Engineer: An exposed phenylalanine sits at the end of a helix in our target, a HEAT repeat domain-containing protein from Providencia, with an antibody Fv modelled against it.

The target sequence is: MDKVIVGMLTKLTFRVNDEIKIAAISALGDFKATIEYNDAIIRIIDLCQDPNKEVAVSAINTLSKLSIYFLHSSLPKH

The starting Fv is: VH: QVQLQESGPGLVKPSQTLSLTCSFSGFSLSEEGEDAGWIRQPSGKGLEWLAHIEFNDSKNYNPSLKSRLTISKDTSKNQVSLKITSVTAADTAVYFCARQTFSSLPFYDWGQGTLVTVSS VL: DIQMTQSTSSLSASVGDRVTITCRASQDVGDLFSWYQQKPGKAVKLLIYYTRRLQSGVPSRFSGSGSGTDYTLTISSLQQEDFATYFCLQNYDYPYTFGQGTKLEIK

Predicted starting complex, target first:
Amino acid sequence: MDKVIVGMLTKLTFRVNDEIKIAAISALGDFKATIEYNDAIIRIIDLCQDPNKEVAVSAINTLSKLSIYFLHSSLPKH
Amino acid sequence: QVQLQESGPGLVKPSQTLSLTCSFSGFSLSEEGEDAGWIRQPSGKGLEWLAHIEFNDSKNYNPSLKSRLTISKDTSKNQVSLKITSVTAADTAVYFCARQTFSSLPFYDWGQGTLVTVSS
Amino acid sequence: DIQMTQSTSSLSASVGDRVTITCRASQDVGDLFSWYQQKPGKAVKLLIYYTRRLQSGVPSRFSGSGSGTDYTLTISSLQQEDFATYFCLQNYDYPYTFGQGTKLEIK
Repeated sequence: MDKVIVGMLTKLTFRVNDEIKIAAISALGDFKATIEYNDAIIRIIDLCQDPNKEVAVSAINTLSKLSIYFLHSSLPKH
Repeated sequence: QVQLQESGPGLVKPSQTLSLTCSFSGFSLSEEGEDAGWIRQPSGKGLEWLAHIEFNDSKNYNPSLKSRLTISKDTSKNQVSLKITSVTAADTAVYFCARQTFSSLPFYDWGQGTLVTVSS
Repeated sequence: DIQMTQSTSSLSASVGDRVTITCRASQDVGDLFSWYQQKPGKAVKLLIYYTRRLQSGVPSRFSGSGSGTDYTLTISSLQQEDFATYFCLQNYDYPYTFGQGTKLEIK
């Protein structure tokens, strides 16, 4: 179920309407499952350089939010 | 390794129904987000998308052929099928199946295609 | 329907050449745009997705660029195995539509 939601949100980030993009980008940051969906991560990284500053800032903030999940899931132990 | 294999009749007479099956290996059609589609190519011409079926059985058809197309999935056999009713010579083509992960992504894996000829 | 136009149907080039293939969409397709390679008797191969992302296993001499309605596929130094037909695809809206194809032939 989370993978379906992540897939739907990722597709919405491709809509040409910037309000829809921003909402979808922000929502992707709310699902831990997003880090398991490589295509969503790739899309968020691309959107960090969107010419619309509000889209780019939203993508950067979302990537930062998701990075906590990467740290927990991949940190080596002593 | 993902593999797709089309199976079809080879030759179909006009006005009959064309039935195609795509068998998947290396991946399960029951997995969330695993979608499949059919694309065709008449000899010497471009590619035409026909239909798409999502893992949740949602279906989308090319509106130019919609009334003649039926796409279906059998997850227990790991197969996707396409039927085209009332065929004419215009339906002569190589038919491809292809795998897509959610509609946000392209067609990652394709079969080699199967030729179907519509001839009296 | 979104129309995808590849204005060049056939292109002649030599090994080592830099080749550019273009595709124009009738409307903005929001980076849901991809390039495919087709050779006779073989499965169609995905090269580029999301306009510019290289598919796994595709040589780095292939690259994609563009935005909105205008898209390009570039092969930086053509190899013998690159002679094929190349198609663009939009999957932004249904029906999904392909360009007519550009056949890359040995000069």

Analyst: All structures and binding outcomes here are computed, not measured. That phenylalanine is target Phe14. Numbering is sequential along each chain, and antibody residues are marked heavy or light.

Engineer: The first mutant combines heavy p.Phe102Asn and p.Tyr108Asn. The phenylalanine lies against target Lys3, Val4 and Gly7, and the tyrosine hydrogen-bonds to Asp39. Is the pair harmful or helpful?

Analyst: Very harmful, by prediction, and no reliable pose emerges. Losing aromatic surface may matter, but neither substitution can be blamed alone.

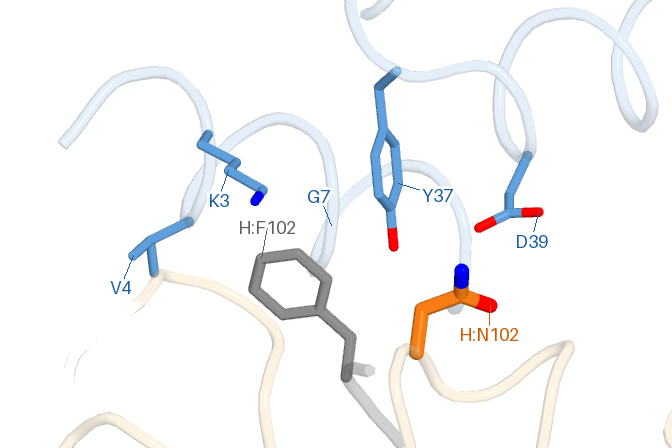
Heavy p.Phe102Asn is overlaid on the earlier pose near target Lys3, Val4 and Gly7, with the old side chain gray, the new orange and the target blue. Only one of the repeated predictions is pictured each time, with dashes for its possible hydrogen bonds; only those that persist from model to model count as bonds in the text.

Engineer: Heavy Glu32 touches target Lys3 and Val4, and its backbone hydrogen-bonds to Lys3. Could p.Glu32Ser cost some grip?

Analyst: No, the predicted grip stays about the same. Serine gives up the packing but keeps the backbone bond, which may be what counts in this pose. We keep the starting design.

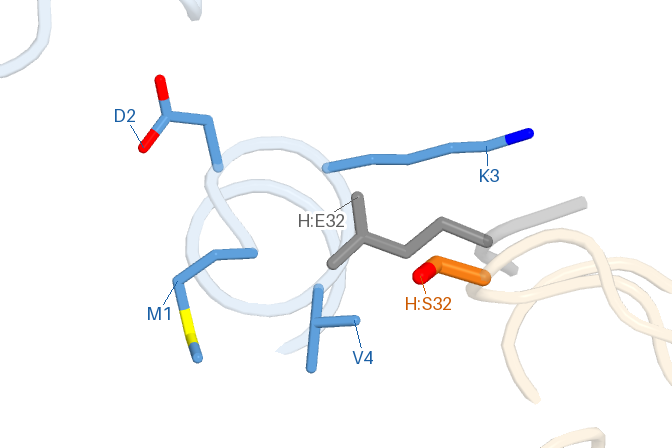
Heavy p.Glu32Ser is shown with target Lys3 and Val4.

Engineer: Light Gly30 just grazes target Phe14, Val16 and Arg43. How does p.Gly30Asn rank?

Analyst: Far below the starting design in predicted binding, with no dependable pose. Perhaps a side chain has no room, or CDR-L1 needs glycine's backbone freedom.

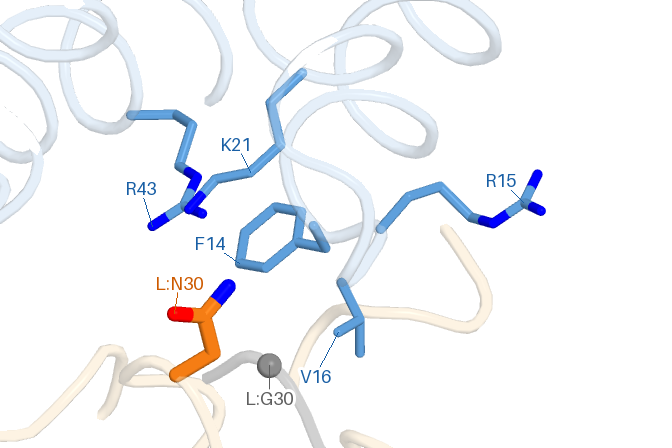
Light p.Gly30Asn is shown with target Phe14, Val16 and Arg43.

Engineer: Light Tyr50 rests against target Phe14 and Ile42. Would p.Tyr50Phe be preferred?

Analyst: Yes, it is predicted to bind better and becomes the best design so far. The ring keeps both neighbours and also reaches Asp39. In this setting, it may settle more closely without the hydroxyl.

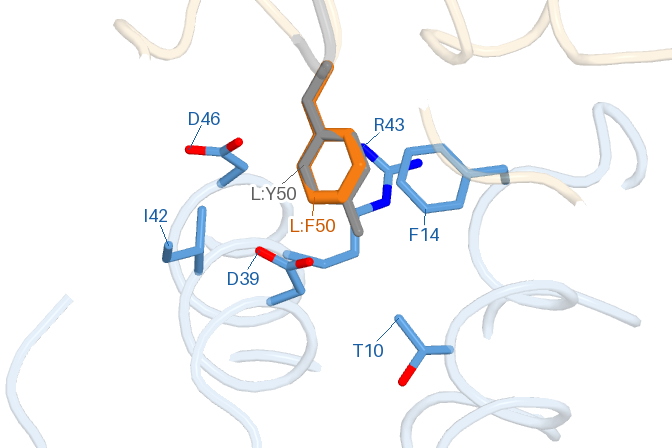
Light p.Tyr50Phe is shown with target Phe14, Asp39 and Ile42.

Engineer: Take heavy p.Ser103Asn with light p.Arg52Lys. The serine now only brushes target Lys11, and the arginine only brushes Asp46. Harmful or helpful?

Analyst: Neither; the prediction is roughly neutral, so we leave both behind. The asparagine remains marginal, while the lysine lies against Asp46. Preserving polarity and charge plausibly changes little.

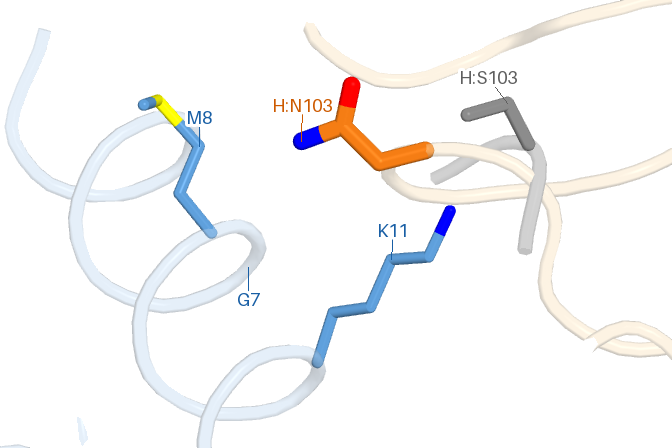
Heavy p.Ser103Asn is shown with target Gly7, Met8 and Lys11.

Engineer: Light Tyr92, in CDR-L3, both contacts and hydrogen-bonds to target Arg15 and Val16. Could p.Tyr92Leu loosen the hold?

Analyst: Yes, the predicted hold loosens greatly, and the pose becomes uncertain. Leucine has neither the flat ring nor the hydroxyl that probably suit this target loop.

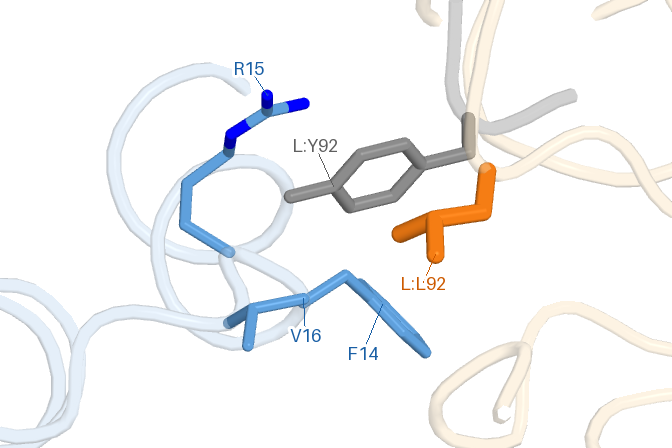
Light p.Tyr92Leu is shown with target Phe14, Arg15 and Val16.

Engineer: Heavy Ser103 still has just that glancing contact with target Lys11. Where does p.Ser103Arg rank?

Analyst: Far below the best design so far, as computed, and without a trustworthy pose. A long, positive side chain may crowd the helix and repel Lys11, which neutral asparagine would avoid.

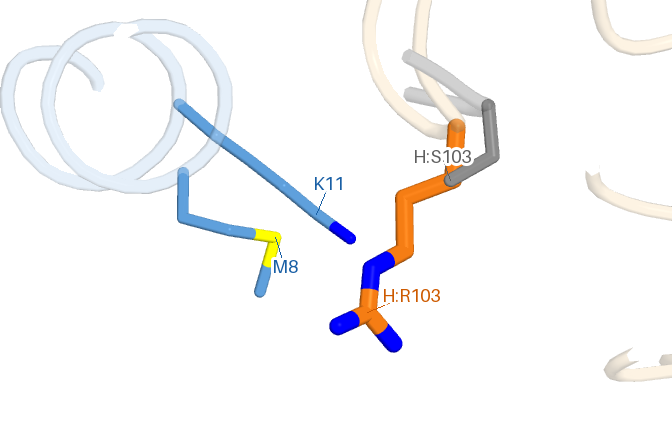
Heavy p.Ser103Arg is overlaid on the earlier pose beside target Met8 and Lys11.

Engineer: Light Leu32 sits against target Phe14. Would p.Leu32Tyr be preferred?

Analyst: No, the best design so far is predicted to bind much better. The mutant cannot be placed reliably. The space beside Phe14 may fit leucine's shape too closely to accept a ring.

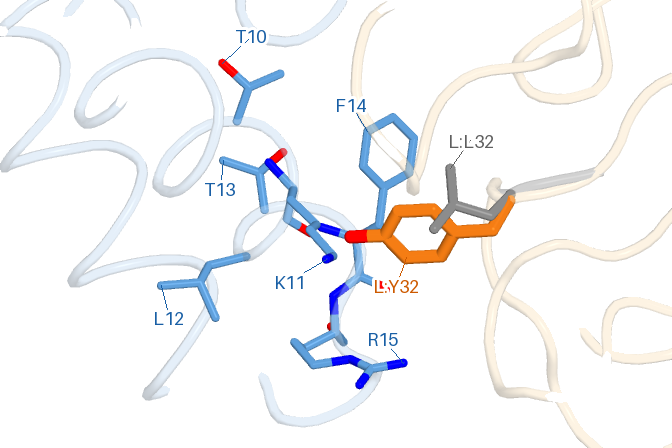
Light p.Leu32Tyr is overlaid on the earlier pose near target Lys11 and Phe14.

Engineer: Now pair heavy p.Ser103Asn with heavy p.Tyr108Glu. The serine skims target Lys11, and the tyrosine hydrogen-bonds to Asp39. Harmful or helpful?

Analyst: Helpful, by prediction, and we carry both forward. Heavy Asn103 meets target Gly7, while heavy Glu108 has no lasting target contact. Heavy Glu32 gains contact with Met1 and hydrogen bonds to the backbone of Asp2 and Lys3. Heavy Phe55 leaves Val4, and light Asp31 loses its salt bridge to Arg43. This suggests the Fv resettles, though neither substitution earns sole credit.

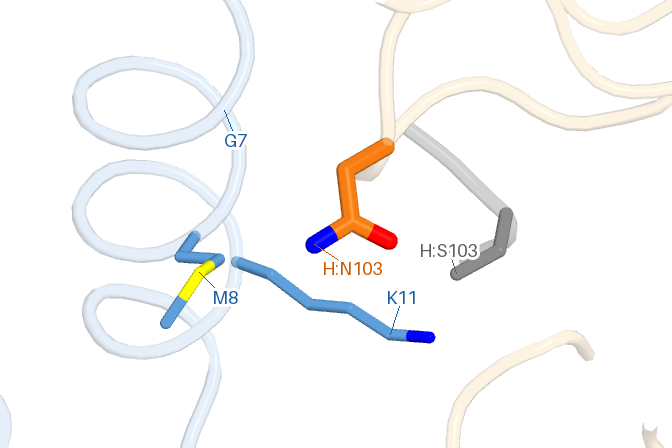
Heavy p.Ser103Asn is shown with target Gly7, Met8 and Lys11, the old binder overlaid on the new pose.

Engineer: Light Gly30 remains at the fringe of target Phe14, Val16 and Arg43. Could p.Gly30Phe cost some grip?

Analyst: Yes, a great deal in the prediction, leaving no credible pose. Polar and hydrophobic replacements both fare badly, which points toward space or backbone shape.

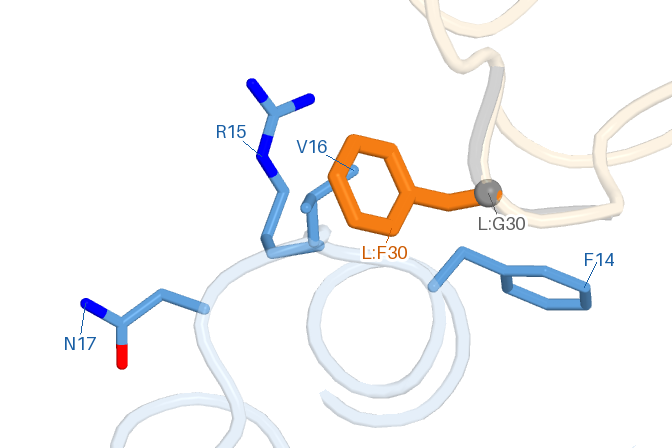
Light p.Gly30Phe is overlaid on the earlier pose near target Phe14, Arg15 and Val16.

Engineer: Light Arg52 hardly reaches target Asp46. How does p.Arg52Lys rank alone?

Analyst: Level with the best design so far in predicted binding, so arginine stays. Lysine forms a salt bridge with Asp46, but surrounding water may leave that pairing little net value.

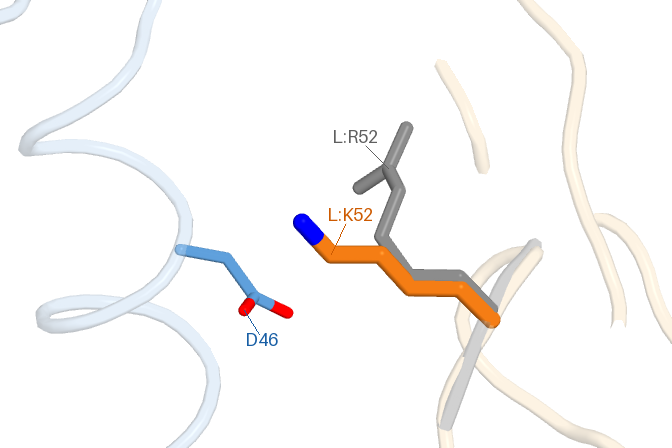
Light p.Arg52Lys is shown with target Asp46.

Engineer: Consider heavy p.Phe102Ser with light p.Tyr96Arg. The phenylalanine now nestles among target Lys3, Val6, Gly7, Thr10, Tyr37, Asp39 and Ala40; the tyrosine hydrogen-bonds to Lys11. Would this mutant be preferred?

Analyst: No, its predicted binding is far weaker, and its pose is unresolved. Serine could leave a cavity and arginine could repel Lys11, but their effects cannot be separated.

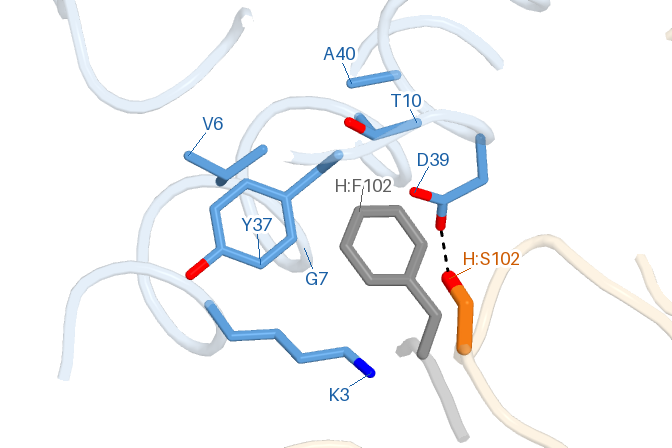
Heavy p.Phe102Ser is shown with target Val6, Gly7, Thr10, Tyr37 and Ala40.

Engineer: Light Leu32 now touches target Lys11 as well as Phe14. Is p.Leu32Ile harmful or helpful?

Analyst: Very harmful, according to the prediction. Isoleucine keeps both neighbours, so local contacts don't explain it. Its branching closer to the backbone may shift the Fv: heavy Glu32, Thr101 and Phe102 lose links to target Asp2, Lys3 and Val6, respectively. Heavy Phe55 regains Val4 and light Arg53 pairs with Asp39, apparently without compensating.

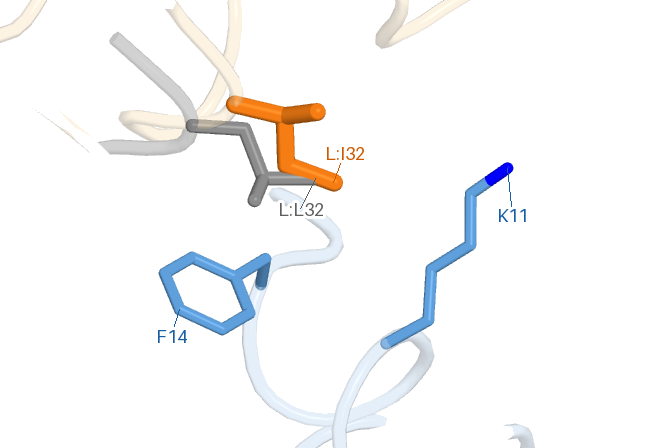
Light p.Leu32Ile is shown with target Lys11 and Phe14.

Engineer: Heavy Phe102 occupies that hollow around target Val6, Gly7 and Tyr37. Could p.Phe102Pro alone cost some grip?

Analyst: Yes, the predicted grip loosens. Proline retains only Lys3, and the neighbouring heavy residues lose contacts with Lys3, Gly7 and Thr10. Light Arg53 and Asn91 pick up Asp39 and Lys11, respectively. Proline probably underfills the hollow and may reshape CDR-H3.

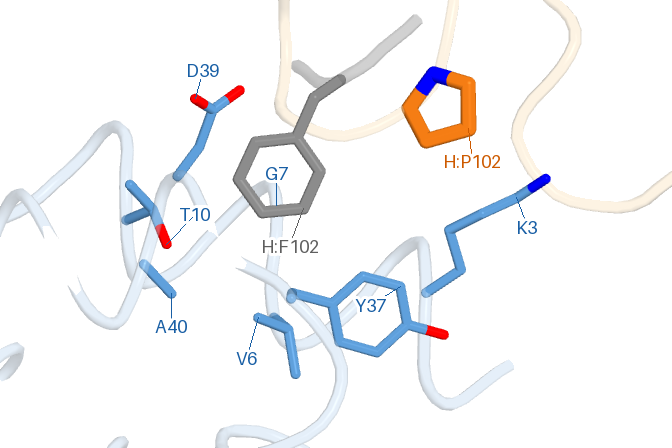
Heavy p.Phe102Pro is shown with target Lys3, Val6, Gly7 and Tyr37.

Engineer: Light Phe50 currently contacts target Phe14 and Arg43. How does the reversal, p.Phe50Tyr, rank?

Analyst: Above the best design so far in predicted binding, so we adopt it. Tyrosine keeps those neighbours, adds Asp39 and Ile42, and hydrogen-bonds to the Asp39 backbone. The starting tyrosine lacked that bond, so the heavy-chain substitutions may have brought a partner within the hydroxyl's reach.

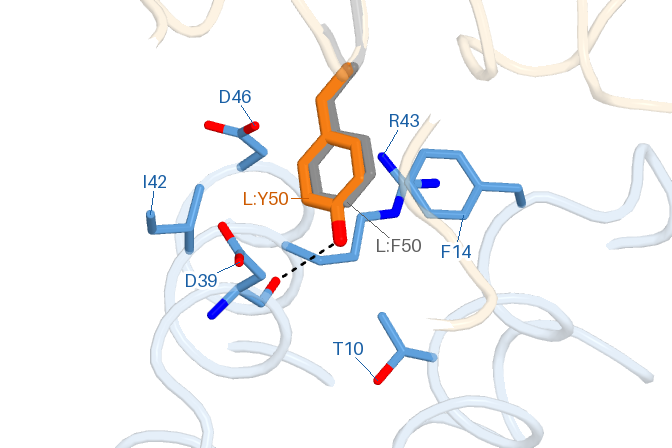
Light p.Phe50Tyr is shown with target Phe14, Asp39, Ile42 and Arg43.

Engineer: Light Tyr96 hydrogen-bonds to target Lys11. Would p.Tyr96Trp be preferred?

Analyst: No; neither is predicted to bind better, and tyrosine stays. Tryptophan only skims Lys11, suggesting that the hydrogen bond is dispensable when an aromatic ring remains.

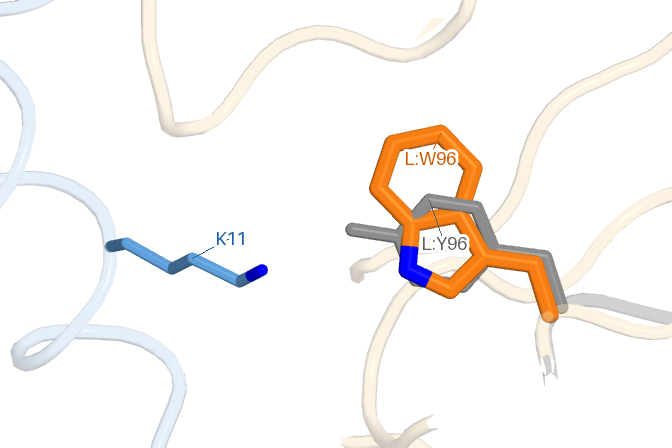
Light p.Tyr96Trp is shown with target Lys11.

Engineer: Heavy Glu34 forms a salt bridge with target Lys3. Is p.Glu34Gly harmful or helpful?

Analyst: Severely harmful, as modelled. Glycine scarcely meets Lys3, and heavy Glu32 loses its hold on Met1 and Asp2, although heavy Asn56 gains Val4. The salt bridge probably helps position CDR-H1, and glycine may also make that loop floppier.

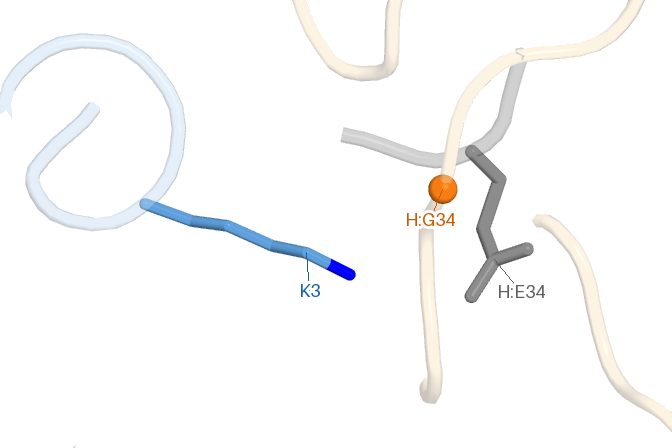
Heavy p.Glu34Gly is shown with target Lys3.

Engineer: Combine light p.Gly30His and p.Tyr92Ser. The glycine grazes target Phe14, Val16 and Arg43; the tyrosine contacts and hydrogen-bonds to Arg15 and Val16. Could these cost some grip?

Analyst: Yes, the predicted loss is large, and no convincing pose remains. Both positions are sensitive to single substitutions, so either could be responsible.

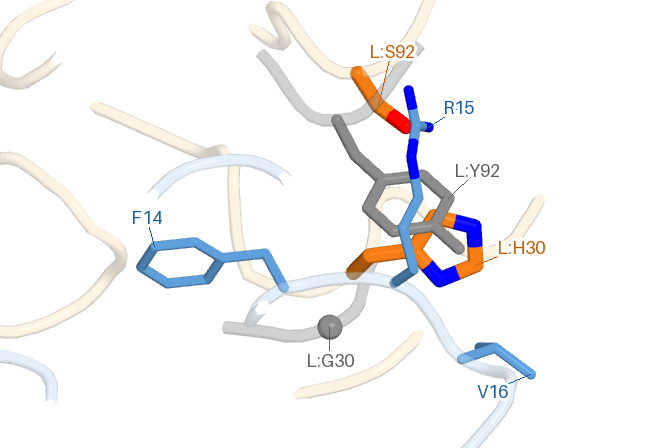
Light p.Tyr92Ser and p.Gly30His are shown with target Phe14, Arg15 and Val16.

Engineer: Which design comes out best overall?

Analyst: The one with heavy p.Ser103Asn and p.Tyr108Glu, and light Tyr50 restored. It is predicted to bind far better than the start, with a confidently modelled interface.

Its sequence is: VH: QVQLQESGPGLVKPSQTLSLTCSFSGFSLSEEGEDAGWIRQPSGKGLEWLAHIEFNDSKNYNPSLKSRLTISKDTSKNQVSLKITSVTAADTAVYFCARQTFNSLPFEDWGQGTLVTVSS VL: DIQMTQSTSSLSASVGDRVTITCRASQDVGDLFSWYQQKPGKAVKLLIYYTRRLQSGVPSRFSGSGSGTDYTLTISSLQQEDFATYFCLQNYDYPYTFGQGTKLEIK

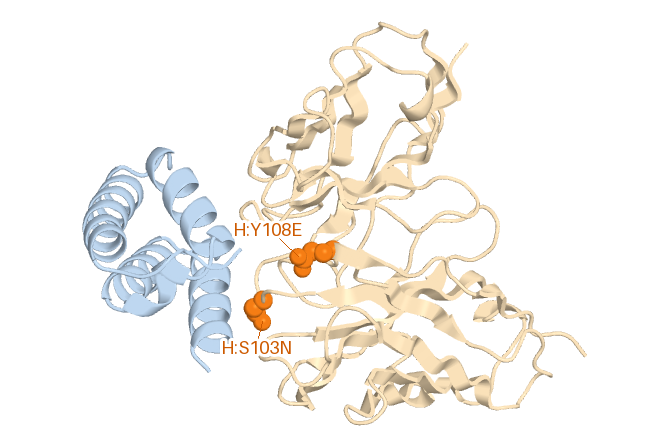
The final complex shows the target in pale blue, the binder in pale orange and the side chains that differ from the start as orange spheres.

Engineer: What does this target want from a binder?

Analyst: The predictions favor an aromatic ring at heavy 102, filling the hollow between target helices, and an acid at heavy 34 for target Lys3. They favor asparagine at heavy 103 together with glutamate at heavy 108. Around target Phe14, they favor leucine at light 32, glycine at light 30 and a ring at light 50, with tyrosine preferred where its hydroxyl reaches the Asp39 backbone. Target Arg15 and Val16 are best served by tyrosine at light 92.

Light 52 tolerates lysine and light 96 tolerates tryptophan. The predictions argue against any tested side chain at light 30, even a subtle shape change at light 32, arginine at heavy 103 beside target Lys11, and shrinking heavy 34, heavy 102 or light 92.